# Shaping a minibinder for a Cajanus cajan gag domain

A helical surface that mixes aromatic, aliphatic and charged side chains poses a chemical problem: a binder must cover the oily groups without stranding polar ones away from water. The target here was such a surface on the retrotransposon gag domain-containing protein of Cajanus cajan.

Target sequence: MNCLDNQKVNYAVFMLVGEAEYWWDSTRRLLEGGGIIITWEVFRAKFFEKYFPNDVRRAKEIEFMQLKQGNMTVGEYASKFEELGKYNSTFFYHPDERMKCIKFEDGLRPELRKAVGILEISDFPTLIHKCN

Starting binder, 75 residues: PLTPKQEERKARFLRFFAQQDDPGVEAPRMALRFYEAARARLGDNGPPDKIEDAELAILFLREVIERREAAQAAR

All structures and changes in binding were computed, and none was measured. Mutations were always in the binder, and each step was compared with the best design so far, called the parent sequence.

## Step 1: F34L

F34 sat in binder helix 2, with unknown partners because the starting design could not be placed reliably. Leucine was predicted to boost binding and was kept. L34 nestled among target W40, R44, F47 and F48, where its branched side chain probably fitted better than a ring.

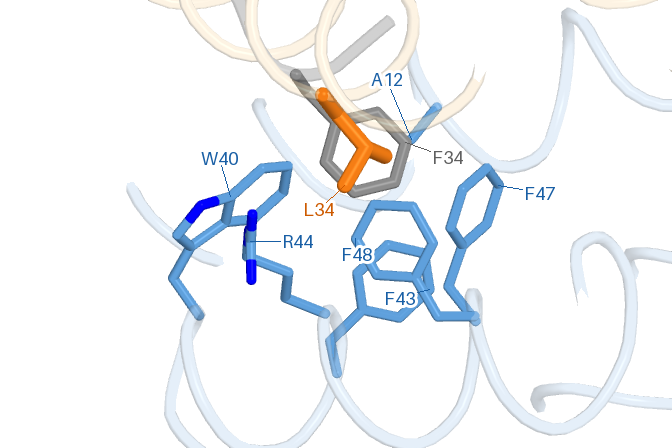
F34L, with the old side chain gray, the new one orange, and target residues including W40, F47 and F48 blue. Here and below, any dashes link polar atoms that lie close in one sampled model; a bond that most other predictions lack is treated as absent in the text.

## Step 2: R9M and P28F

R9 in helix 1 grazed target M15 and V17, while P28 in helix 2 rested on target Y11. Predicted binding was far weaker, and the pair was dropped. No reliable complex emerged, so crowding of Y11 by the new ring remained a guess.

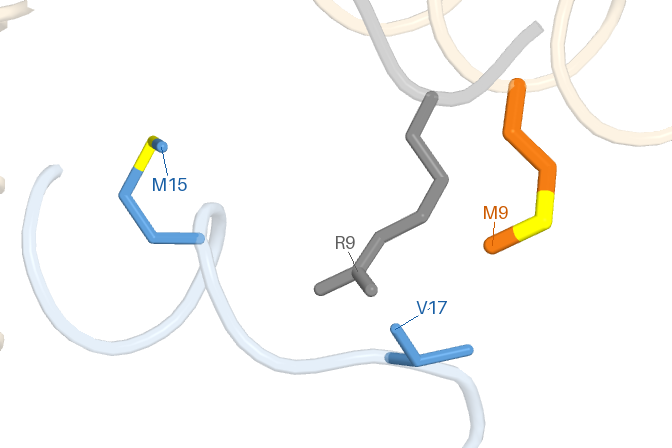
R9M overlaid on the parent pose, beside target M15 and V17.

## Step 3: F17L and K50Q

F17 in helix 1 touched target Y11. K50 in helix 3 met target F52 and hydrogen-bonded to the Y51 backbone. Predicted affinity rose greatly, and both mutations entered the parent sequence.

L17 still touched Y11, whereas Q50 had no lasting partner. Binder F16 gained target N10, R41 gained F52, A38 moved from F48 to F47, and Y35 left L16. The binder may have seated better overall, but neither mutation could be credited alone.

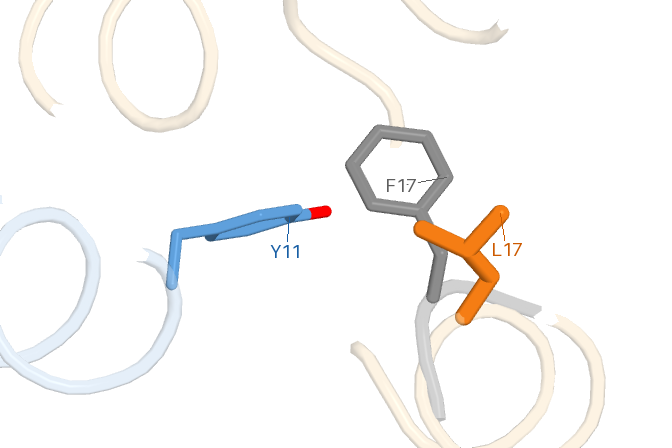
F17L beside target Y11, with the old binder overlaid on the new pose.

## Step 4: M30L and R41T

In helix 2, M30 lay against target K8 and W40. R41 contacted target F48 and F52, close to the like-charged R44. The pair was computed to be strongly unfavorable and was discarded. L30 kept its partners, while T41 touched F52 and Y87. Threonine was perhaps too short to cover F48.

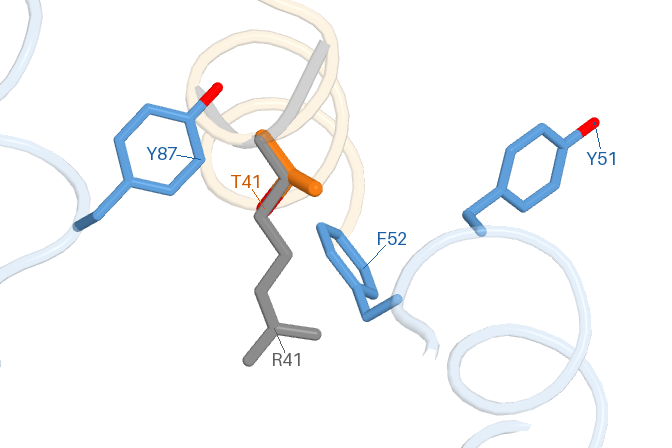
R41T with target Y51, F52 and Y87, the old binder overlaid on the new pose.

## Step 5: A31S, R41E and L42H

Along helix 2, A31 touched target Y11 and A12, R41 covered F48 and F52, and L42 met F52. These mutations were predicted to diminish binding sharply and were rejected. Yet S31 added a hydrogen bond to the target A12 backbone, E41 paired with R57, H42 retained F52, and binder D22 gained Q7. The polar bonds may not have repaid the cost of shedding water and losing position 41's contact with F48.

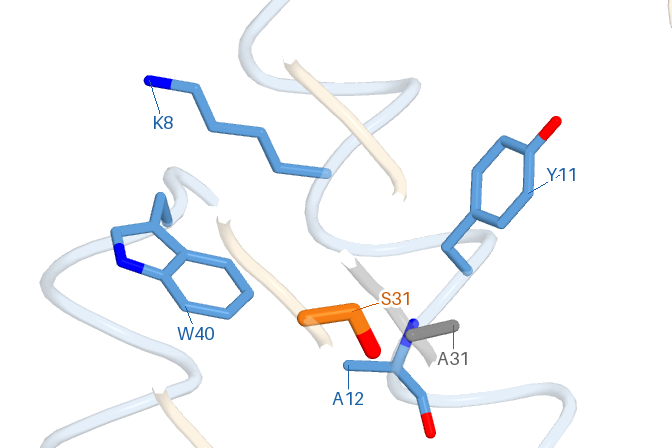
A31S among target K8, Y11, A12 and W40.

## Step 6: A57W

A57 in helix 3 rested on target M15. Tryptophan was predicted to be very harmful, so alanine stayed. W57 touched F14 and M15 and hydrogen-bonded to the M15 backbone, but binder R9, A31 and L34 lost target V17, A12 and F43, respectively. The bulky ring probably pried the surfaces apart.

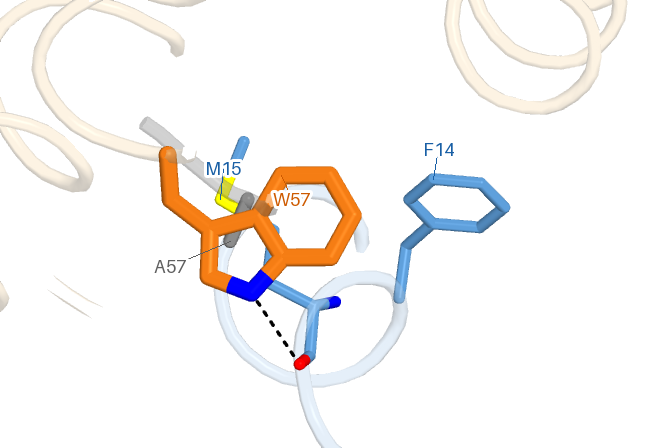
A57W beside target F14 and M15.

## Step 7: E26D, A27G and L61G

In helix 2, E26 touched target L4, and A27 met Q7, K8 and Y11. L61 in helix 3 contacted target M15. Predicted affinity fell steeply, leaving the parent sequence unchanged. The variant had no dependable placement, plausibly because the glycines removed packing and loosened both helices.

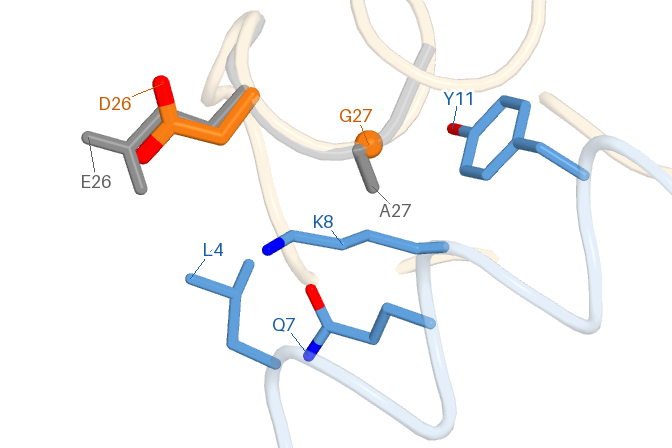
A27G and E26D overlaid on the parent pose, near target L4, Q7, K8 and Y11.

## Step 8: R12E, P23D and R41K

R12 in helix 1 brushed target F14 and E21, and loop residue P23 had no stable partner. R41 still lay on target F48 and F52, near R44. Predicted binding was stronger, and all three were carried forward.

E12 only grazed F14, and D23 stayed free. K41 kept both aromatic contacts and formed a salt bridge with target D55. Binder R9 left V17 to pack and hydrogen-bond with F14, while D22 gained Q7. Trading repulsion for attraction at position 41 was a plausible cause, though it was not isolated.

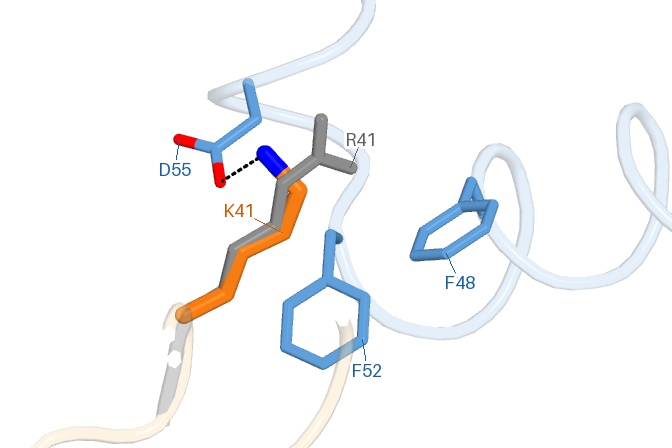
R41K with target F48, F52 and D55.

## Step 9: L34Q and K41Y

L34 sat among target W40, F43, R44, F47 and F48, and K41 spanned F48, F52 and D55. The mutations were predicted to diminish binding greatly and were dropped. Q34 lost F43, and Y41 shifted to Y51, F52, P53 and V56. Binder Y35 gained L16 and F47, but A38 and L42 lost F52. An amide among aromatics and the missing salt bridge were both likely costs.

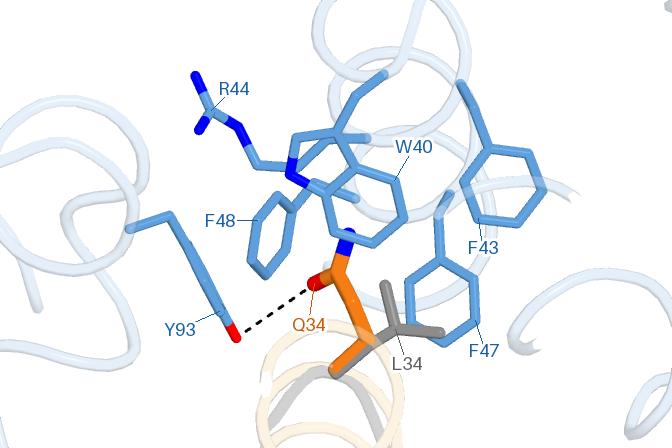
L34Q near target W40, F43, F47 and F48, with the old binder overlaid on the new pose.

## Step 10: E12K, Y35E and L42V

E12 grazed target F14, and L42 touched F52. Y35 in helix 2 covered target A12 and M15 and hydrogen-bonded to the A12 backbone. The set was computed to be highly unfavorable and was not kept. K12 and V42 retained their partners, but E35 merely brushed M15. Binder R9 moved from F14 to M15, K41 packed against D55, and D22 lost its hydrogen bond to Y11. Losing the tyrosine was a plausible contributor.

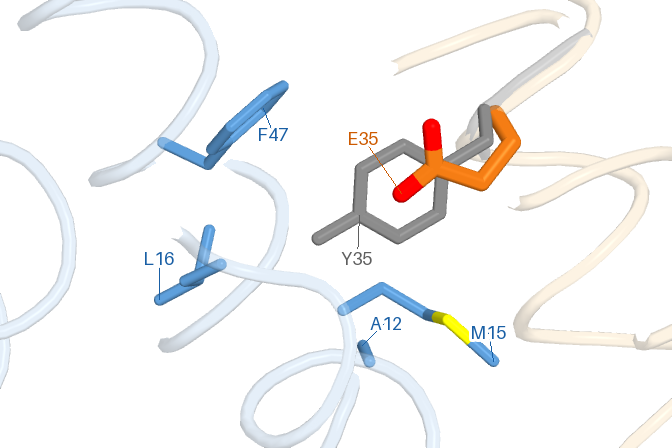
Y35E near target A12, M15, L16 and F47.

## Step 11: F60W and L61R

Both helix 3 residues leaned on target M15. Predicted binding was much weaker, so the parent sequence stood. W60 had no lasting contact, while R61 hydrogen-bonded to the target backbone at Y11 and F14. Binder R9 and D22 lost hydrogen bonds, and L34 lost target R44. The new bonds apparently could not replace these contacts and the nonpolar cover over M15.

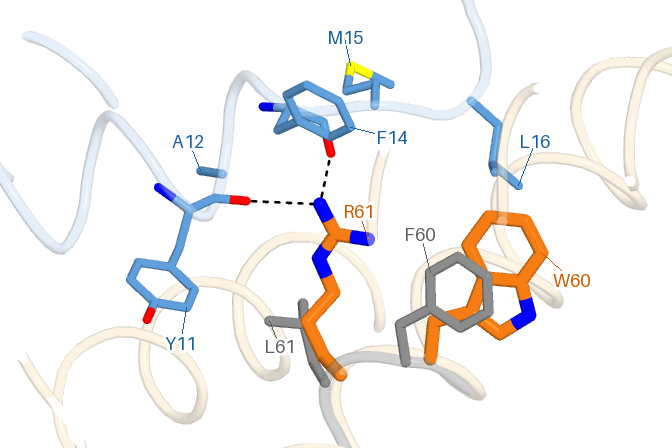
L61R and F60W near target Y11, F14 and M15.

## Step 12: Q20L

Loop residue Q20 touched target Y11. With leucine, predicted affinity fell sharply, and glutamine was retained. No trustworthy complex remained, so contacts could not explain the loss. The loop may have needed a polar residue there.

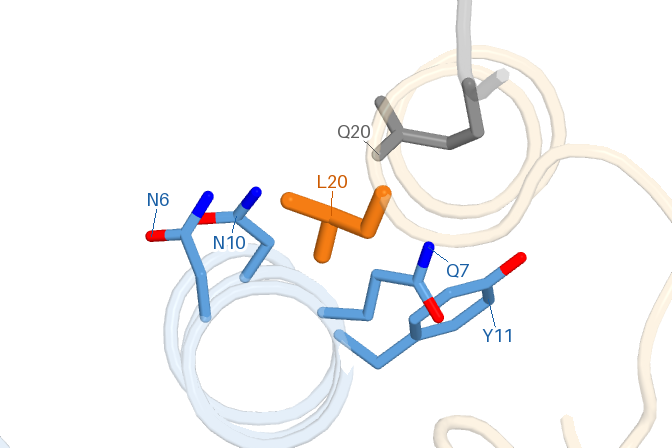
Q20L overlaid on the parent pose, near target N6, Q7, N10 and Y11.

## Step 13: F16Y, D21E and L34K

F16 in helix 1 covered target N10, Y11 and F14, loop residue D21 skimmed Q7, and L34 filled the target's aromatic cluster. The trio was predicted to be severely harmful and was discarded. The binder could not be placed reliably, perhaps because lysine's charge was costly to bury.

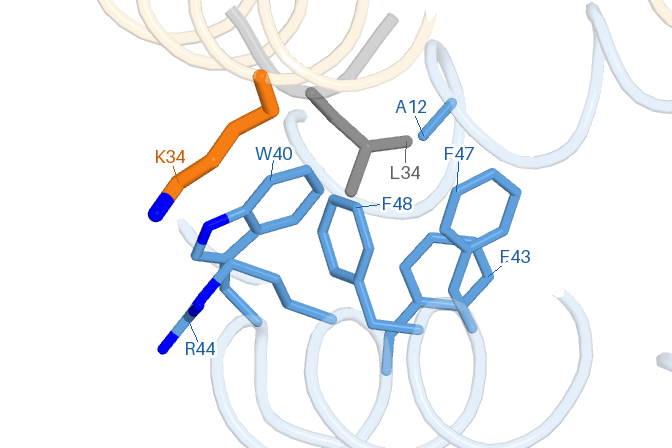
L34K overlaid on the parent pose, among target W40, F43, R44, F47 and F48.

## Step 14: L17D and A31E

L17 and A31 both contacted target Y11, with A31 also touching A12. Predicted binding was far weaker, and neither mutation was kept. The binder adopted a different pose: D17 had no steady partner, and E31 paired with target K68 and K103, near the like-charged D106. The original site probably could not accommodate the acids.

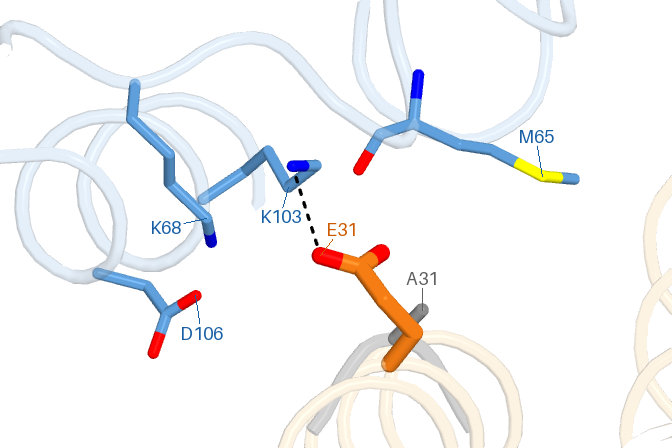
A31E near target K68, K103 and D106, with the old binder overlaid on the new pose.

## Step 15: R9M and D22K

R9 lay against target F14 and hydrogen-bonded to its backbone. Loop residue D22 touched target Q7 and hydrogen-bonded to Y11. This pair was computed to be very unfavorable and was rejected. No convincing pose survived, possibly because both polar anchors had been replaced.

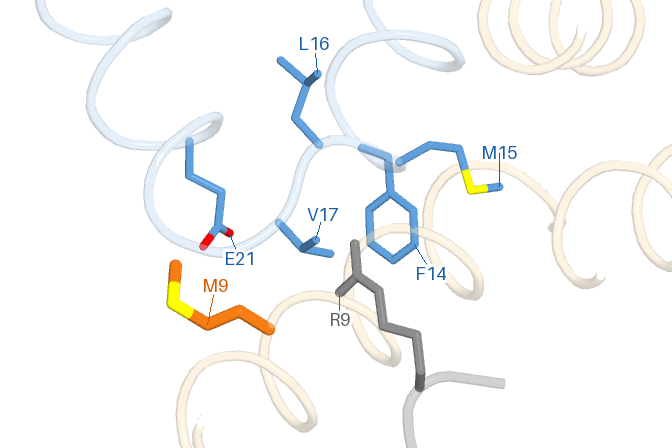
R9M overlaid on the parent pose, near target F14, M15 and V17.

## Step 16: L34R, K41Q and L61F

L34 occupied the target's aromatic cluster, K41 linked F48, F52 and D55, and L61 touched M15. Predicted affinity fell greatly, and the parent sequence was retained. Without a dependable pose the cause was uncertain, though charge at position 34 was again a suspect.

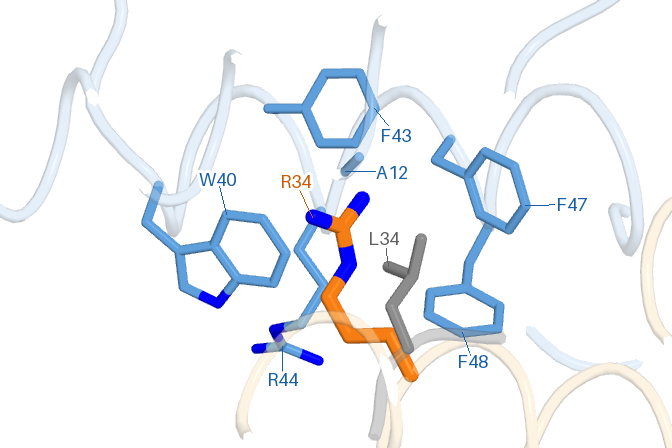
L34R overlaid on the parent pose, among target W40, F43, R44, F47 and F48.

## Step 17: Y35V

Y35 covered target A12 and M15 and hydrogen-bonded to the A12 backbone. Valine was predicted to diminish binding sharply and was not adopted. V35 only grazed M15, suggesting that hydrophobicity could not substitute for tyrosine's reach and hydroxyl.

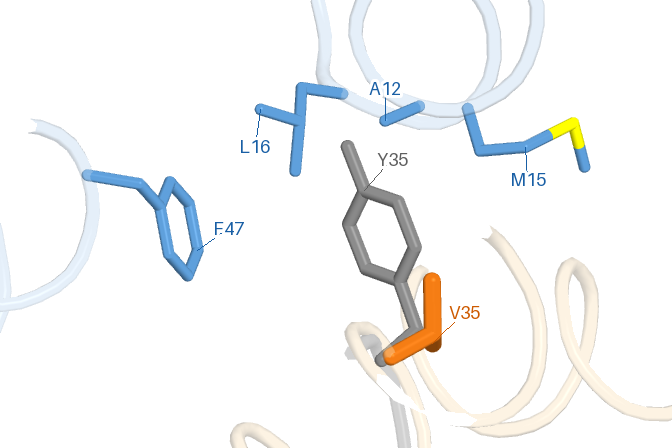
Y35V near target A12, M15, L16 and F47.

## The design with F17L, F34L, K50Q, R12E, P23D and R41K

The best design came from step 8, with a confidently modelled interface and far stronger predicted binding than the start.

Final sequence: PLTPKQEERKAEFLRFLAQQDDDGVEAPRMALRLYEAARAKLGDNGPPDQIEDAELAILFLREVIERREAAQAAR

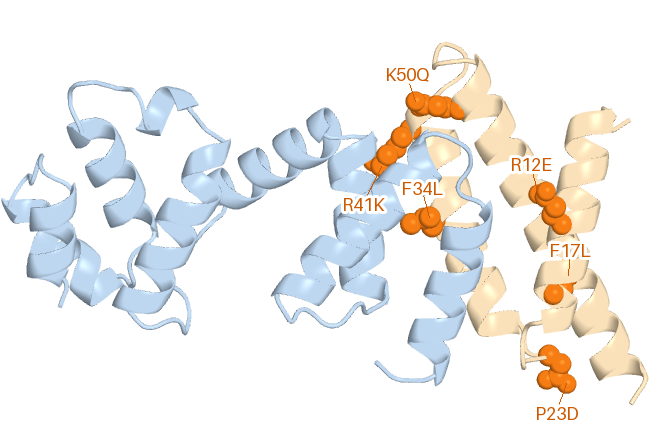
The final complex, with the target pale blue, the binder pale orange and the mutated side chains as orange spheres.

## What the target wanted

The predictions favored leucine at binder position 34, set among target W40, F43, F47 and F48. Phenylalanine fared worse, as did combinations placing a polar or charged residue there. Tyrosine was favored at 35, reaching target A12 and M15. Lysine at 41 appeared to suit F48, F52 and D55, although it was never tested alone.

Around target Y11 and F14, the favored binder combined nonpolar F16 and L17, small A27 and A31, polar Q20, and hydrogen bonds from R9 and D22. Over target M15, it placed small A57 beside hydrophobic F60 and L61. Of these positions, only 20 and 57 were tested singly.

The predictions argued against bulk at 57, leucine at 20 and valine at 35 and, less directly, against helical glycines and charges in nonpolar contacts. New hydrogen bonds or salt bridges did not rescue variants that gave up existing packing.